# A minibinder against an Arthrobacter universal stress protein

The binder covers a largely hydrophobic surface on a universal stress protein from Arthrobacter, where an exposed strand edge lies beside a helix.

Target sequence: MVEPAQFKKIVVGVDGSDSSVQALLQAQALAVPLGATLEAVTCWEIPQLYDRYVVLQADDFRDSAEKVQQDALTRAFGNEVPRNVTARLVHGSPKSALIEESKSASMLVLGRRGHGRFAGHLFGSVSSSLVVHAHCPVLVVQLPDAGEASSA

Starting binder, 77 residues: MRYDGGFEFLADPGLPRLKEAIFRALAEFPNPLVLAFNTPRGVLRLPLDPRRYDEVRRSFRRARRAYRRLRRRRRRQ

Backbone model:
């Protein structure tokens, strides 16, 4: 018994949805007793559809993702983010980026969307892919519908 | 394709530590959870419903048994 299994880093996918905020809360509640750090990962990418000058304005997309991430952290933890919590922006699609992150994470945590298809499909299809392809355990946090979140 | 990361969390002391942490987290935030491990025999899914405490314990026992079976098969090869 030379090296016990350790939970060093838990990664949470954050897209600004209510489900990703709840995933942050749930993941932190796990991280503390495990002695793990928590890293919030928000992905950003430039729409590839048709406009080359959009690539020249990559900073706007990254800045938008940063605001989404900081808002989610504030909604989860208030103005004092716990010391074990860090945040990082990653350029790329959520699926590819989070599979890569799973190689160095002890666990991935994702929220299940509760707003139907308009609110965000990013982590719906991403969670399905990560369960099959991730290099670490995946925890999916299920949320009630948004209309019930204000009192429960 | 070889997958090594998630499989090792099924062993001691990984799974017992994770179980304890999950019970603490469910006490604080009673959201239903699904914990998934990608194993050589496929994805092991553990539904963790905080309203069904006995089912959560049962899910972890199932995971441990599955790990022991997978480890025995590896030794036979």
């Amino acid at each position: 018994m030379v090296e016990p299994a350790q939970f060093k880093k838990i990664v949470v996918g954050v897209d600004g949805s209510d489900s990703s905020v709840q995933a942050l809360l749930q993941a932190q509640a796990l991280a503390v007793p495990l002695g793990a750090t928590l890293e919030a990962v928000t992905c950003w990418e430039i729409p590839q559809l048709y406009d080359r000058y959009v690539v020249l304005q990559a900073d706007d997309f990254r800045d938008s993702a940063e605001k989404v991430q900081q808002d989610a952290l504030t909604r989860a933890f208030g103005n004092e983010v716990p010391r074990n919590v860090t945040a990082r922006l990653v350029h790329g699609s959520p699926k590819s980026a989070l599979i890569e992150e799973s190689k160095s994470a002890s666990m991935l945590v994702l929220g299940r969307r509760g707003h139907g298809r308009f609110a965000g499909h990013l982590f719906g299809s991403v969670s399905s892919s990560l369960v099959v392809h991730a290099h670490c355990p995946v925890l999916v946090v299920q949320l009630p519908d948004a209309g019930e979140a204000s009192s429960a | 394709m070889r997958y090594d990361g998630g499989f090792e969390f099924l062993a001691d002391p990984g799974l017992p530590r994770l179980k304890e942490a999950i019970f603490r987290a469910l006490a604080e935030f009673p959201n239903p959870l699904v914990l998934a491990f990608n194993t050589p025999r496929g994805v092991l899914r553990l539904p963790l419903d905080p309203r069904r405490y006995d089912e959560v314990r049962r899910s972890f026992r199932r995971a441990r048994r599955a790990y022991r079976r997978l480890r025995r098969r590896r030794r036979r090869q």

The binder's first strand pairs with that edge, V34 and A36 making backbone hydrogen bonds to target V140 and V138. Its first helix and the following loop cover target Q22 to L34, while its N-terminal loop reaches target F7, H135 and P137. Nothing here is measured in a laboratory: structures and outcomes alike are computed.

## The first helix and the paired strand

The predicted affinity of the L18H and A36L mutant falls behind that of the starting design, the current lead. H18 keeps the leucine's contact with target F7 but loses target M107, while L36 repeats the alanine's contacts. A polar ring may suit this greasy patch poorly, though neither replacement is tested alone.

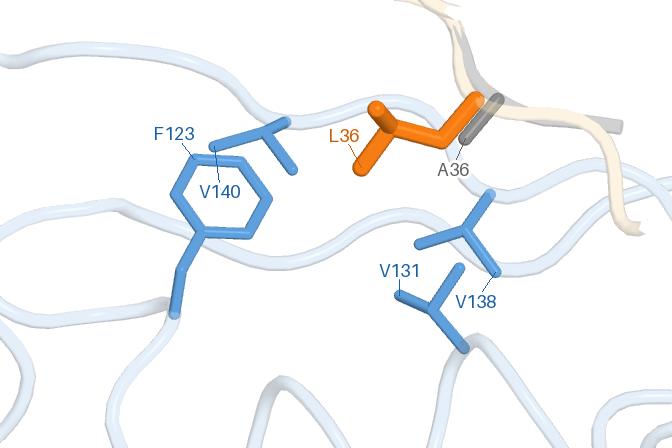
A36L near target V131 and V138, with the old side chain gray, the new one orange and target residues blue. These views use one predicted model apiece and draw its polar contacts as dashes; the text counts only contacts that most of the models share.

For N31L with L33V, predicted binding goes down sharply. L31 gains contact with target P144 but cannot make the asparagine's hydrogen bond to target Q26, and the shorter V33 no longer reaches that glutamine. The backbones of binder A25 and F29 also lose their bonds to it, so the combined retreat from Q26 is a plausible cause.

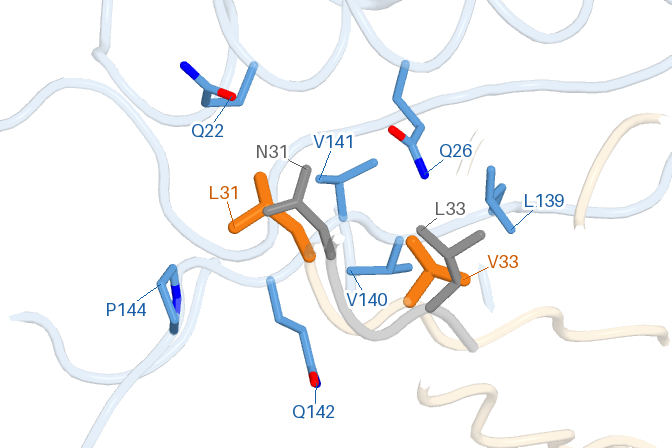
N31L and L33V near target Q22, Q26, L139 and V141.

The computed outcome of A25V with N38Q is improved engagement of the target. V25 keeps the alanine's contacts with target A29 and L30 and trades a backbone hydrogen bond to target Q26 for packing against it. Q38 loses the asparagine's bond to the target V132 backbone and only grazes the surface. Fuller packing by valine may be the gain, but the credit belongs to the pair, which becomes the current lead.

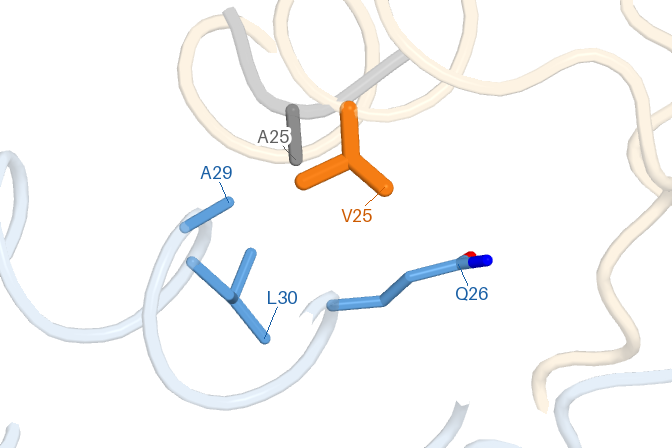
A25V near target Q26, A29 and L30.

With Y3S and A21G, the binder's predicted hold loosens greatly. In the lead, Y3 only brushes target H135, whereas A21 rests against target P33 and L34. Glycine removes that methyl group and tends to destabilize helices, a possible explanation that cannot be checked because the mutant has no reliable pose.

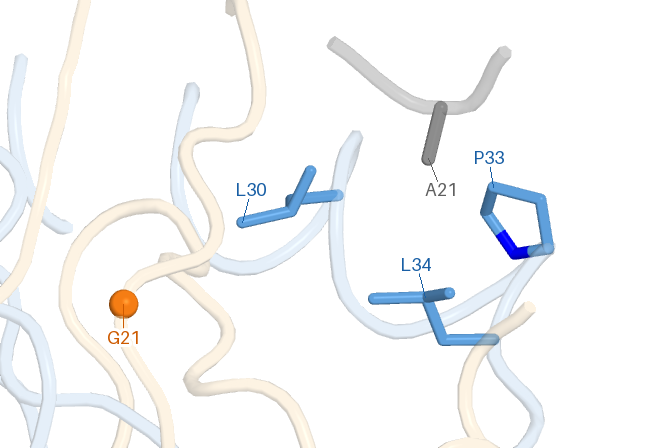
A21G, overlaid on the lead's pose, near target L30, P33 and L34.

## The loops and the strand edge

The expected affinity of the Y3R and F29I mutant comes out far behind the current lead, and its placement is uncertain. Y3 has little contact to lose, but F29 spans target L25, Q26 and A29. A branched isoleucine may be unable to cover that stretch as a flat ring does.

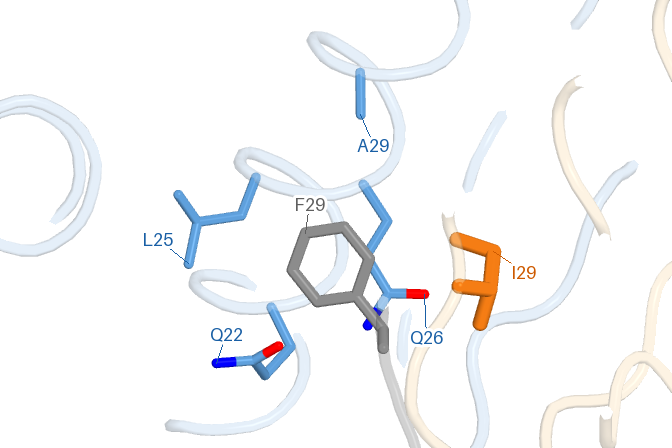
F29I, overlaid on the lead's pose, near target L25, Q26 and A29.

For F9L with G14A, modelled binding goes up. L9 retains contact with target P137 and adds target F7. A14, at the start of the first helix, exchanges glycine's backbone hydrogen bond to target Q6 for packing against Q6 and F7. Elsewhere, binder I22 gains target L30 and L139, and binder Q38 bonds to the target V131 backbone. Better burial of target F7 is a reasonable reading, and both replacements join the current lead.

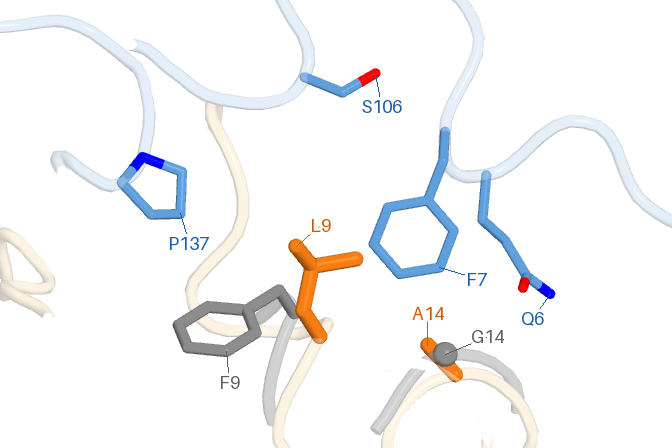
F9L and G14A near target Q6, F7 and P137.

The predicted outcome of N31I with A36S is essentially no change in engagement, so the lead stands. I31 gives up the hydrogen bond to target Q26 but lies against target Q22 and L143, which may compensate. The small S36 preserves both the contact with target V131 and the backbone pairing with target V138.

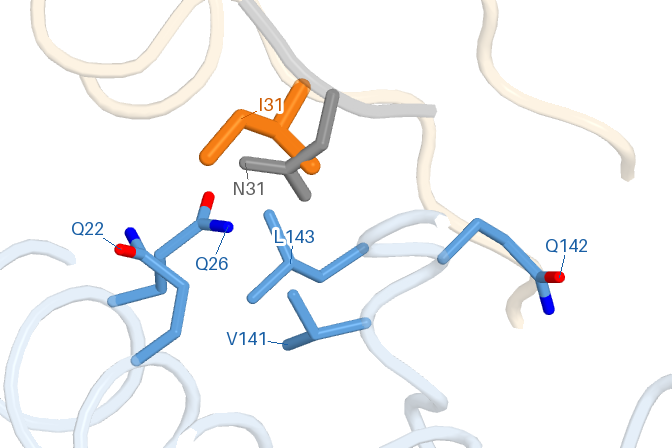
N31I near target Q22, Q26 and L143.

With G5R and A36S, the modelled hold loosens. G5 skims target H135, C136 and P137, whereas R5 hydrogen-bonds to the backbone of target K103 and A105. S36 keeps the alanine's contacts. Despite the new bonds, packing thins along the first helix: binder R17 loses target F7, and binder I22 loses target L30 and L139.

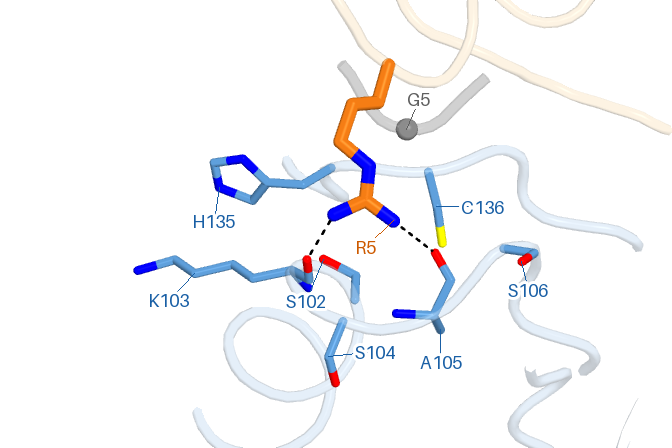
G5R near target K103, A105 and H135.

The computed affinity of the R2P and A36S mutant comes out about even with the current lead, and neither replacement is kept. Binder position 2 has no steady target contact as arginine or proline. S36 again behaves like alanine, consistent with a position that works mainly through its backbone.

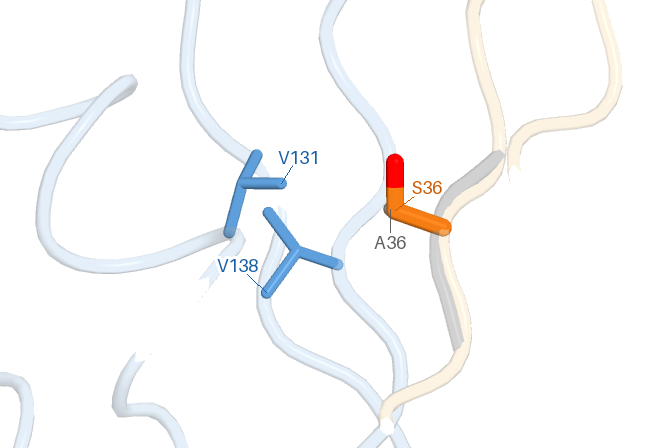
A36S near target V131 and V138.

For G5R with N31I, predicted binding goes down. I31 again swaps target Q26 for Q22 and L143, while R5 only grazes target K103, A105 and H135. Binder D12 picks up target A5, but the same R17 and I22 contacts disappear. Since N31I also appears in a neutral mutant, suspicion falls on the arginine.

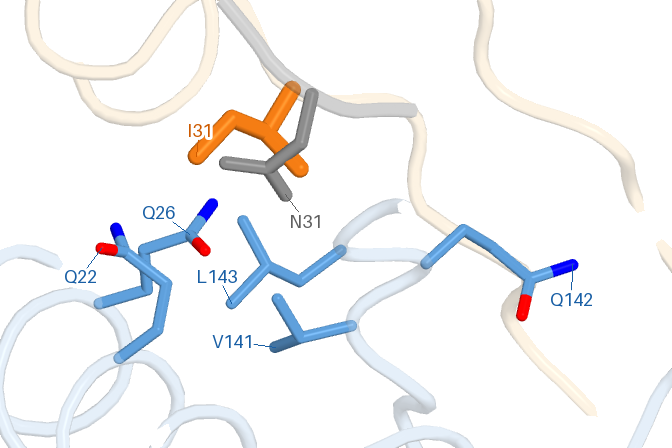
N31I near target Q22, Q26, Q142 and L143.

The modelled outcome of G5R with R71M is a loss of engagement. R5 merely brushes target P137, binder position 71 in the second helix has no steady contact before or after, and the same first-helix packing goes missing. G5R is common to these losses, which suggests that arginine suits this loop poorly.

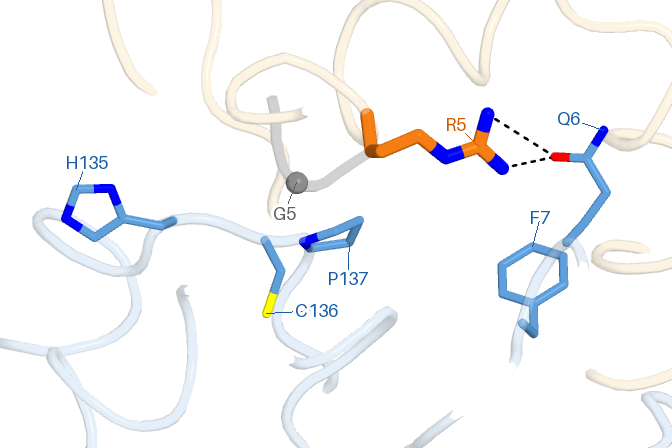
G5R near target H135, C136 and P137.

## The helix-to-helix face

With R17N and V25Y, the predicted hold loosens greatly. The long R17 lies against target F7 and L34 and bonds to the L34 backbone, while N17 scarcely reaches L34. Y25 gains a hydrogen bond to target Q26 but loses target A29, and binder I22 and R24 lose their packing. Too little reach at one site and too much bulk at the other could both contribute.

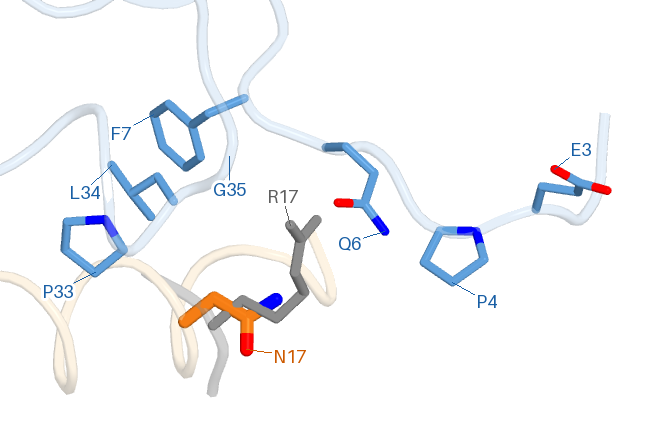
R17N near target F7, P33 and L34.

The expected affinity of the L18F and R45V mutant falls far behind the current lead, with no dependable pose. L18 sits against target F7, while R45, on the second strand, only skims target V131 and V132. A rigid ring may crowd the space that leucine fills, though an effect of R45V cannot be excluded.

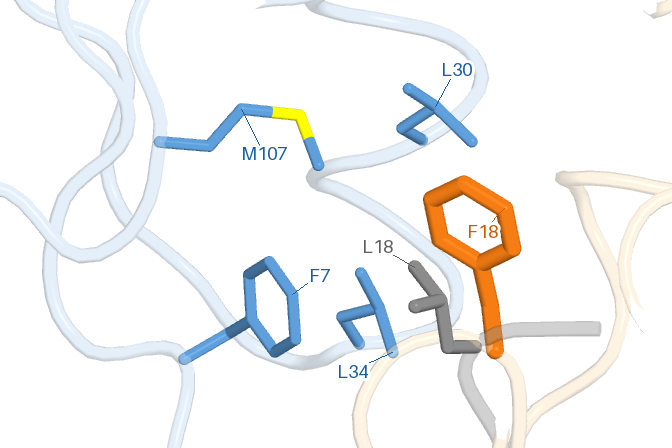
L18F near target F7, L30, L34 and M107.

For I22T with E28A, computed binding drops steeply, and the binder cannot be placed with confidence. I22 bridges target L30 and L139, linking the helix and strand surfaces, whereas E28 hardly meets target A29. A smaller, polar threonine would probably make a poorer bridge between the leucines.

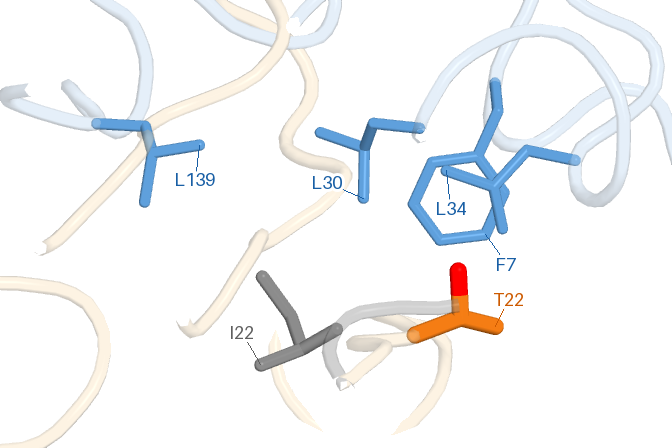
I22T, overlaid on the lead's pose, near target L30 and L139.

The predicted outcome of E28F with F29W is a large loss of engagement. F28 finds no steady contact, and W29 only grazes target Q26, where phenylalanine covers L25, Q26 and A29. The binder shifts and sheds packing at its R17 and I22, perhaps because the larger indole does not fit.

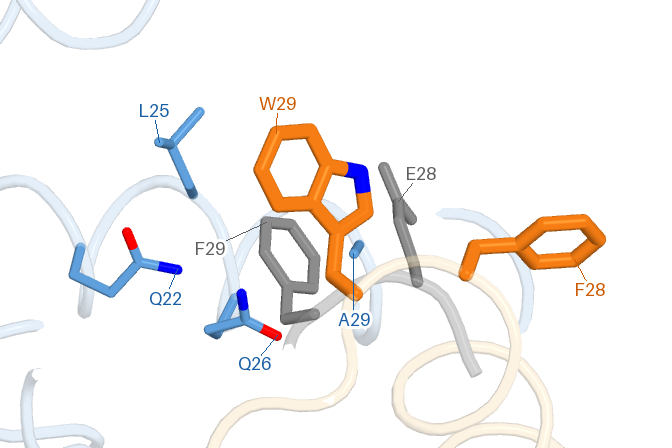
E28F and F29W near target L25, Q26 and A29.

## The flanks of the paired strand

With V25A and Q38H, the modelled hold loosens. Binder A25 and F29 regain their backbone bonds to target Q26, but valine's packing there is gone and binder I22 loses target L139. H38 bonds to the backbone of target V132 instead of V131 and C136. Packing may matter more than the recovered bonds, although the histidine could also be responsible.

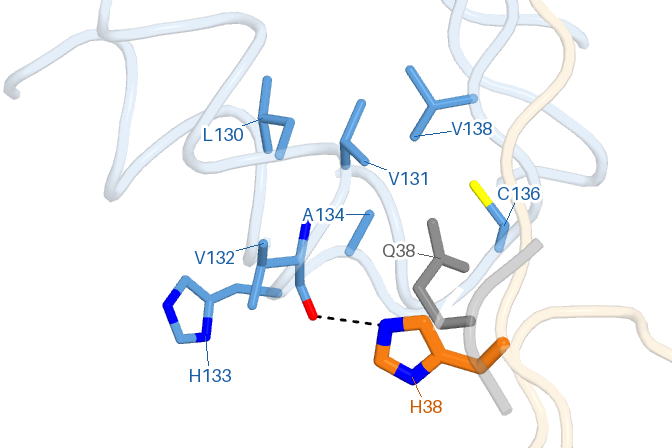
Q38H near target V131, V132 and C136.

The predicted affinity of the F29M and L48W mutant comes out far behind the current lead, and no trustworthy pose emerges. Methionine removes the ring that covers target L25, Q26 and A29. L48, on the second strand, has only glancing contact with target L139, and tryptophan there might disturb the binder's own fold.

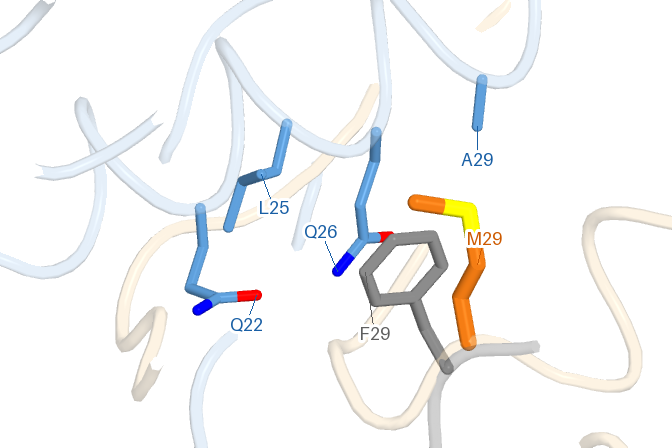
F29M, overlaid on the lead's pose, near target L25, Q26 and A29.

With G5W and F37V, the computed hold is about unchanged, and the lead stays. W5 makes no steady contact, and V37 meets target P137 as phenylalanine does. The R17 and I22 contacts lost in the G5R mutants vanish here too, so neither those losses nor bulk alone explains the arginine results.

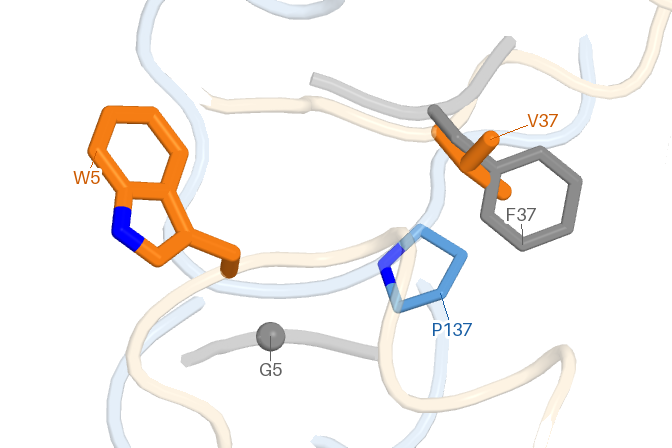
G5W and F37V with target P137, the earlier binder overlaid on the mutant's pose.

## The whole interface

The best design overall carries F9L, G14A, A25V and N38Q. It is predicted to bind better than the start, with a confidently modelled interface.

Final sequence: MRYDGGFELLADPALPRLKEAIFRVLAEFPNPLVLAFQTPRGVLRLPLDPRRYDEVRRSFRRARRAYRRLRRRRRRQ

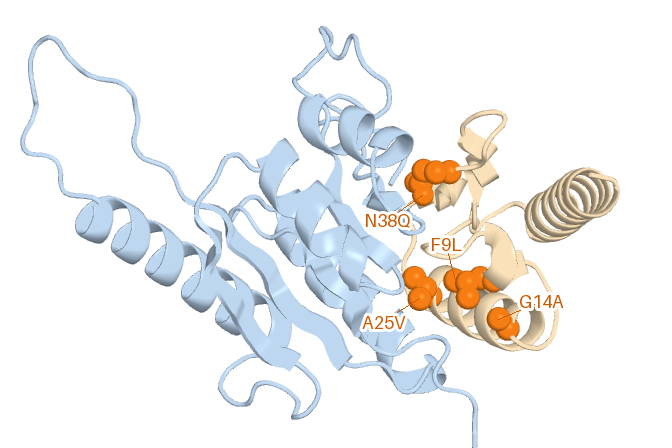
The final complex, with the target pale blue, the binder pale orange and side chains that differ from the start as orange spheres.

The predictions favor a binder that pairs its backbone with target V138, V140 and Q142 and covers the neighboring surface with closely fitted nonpolar side chains. Binder L9, A14 and L18 gather around target F7, I22 bridges target L30 and L139, and L33 and L35 cover the target strand. Along the target helix, the favored binder residues are a long R17, a small A21, a compact V25 and the phenyl ring of F29. Binder Q38 adds hydrogen bonds to the backbone of target V131 and C136.

Because every replacement comes paired, single-position preferences remain inferences. The binder appears to tolerate I31, S36 and V37, as well as P2 and W5. The predictions argue against arginine at position 5, rings at 18 or 25, shorter side chains at 17, 21, 22 or 33, replacing F29, and giving up several contacts with target Q26 at once.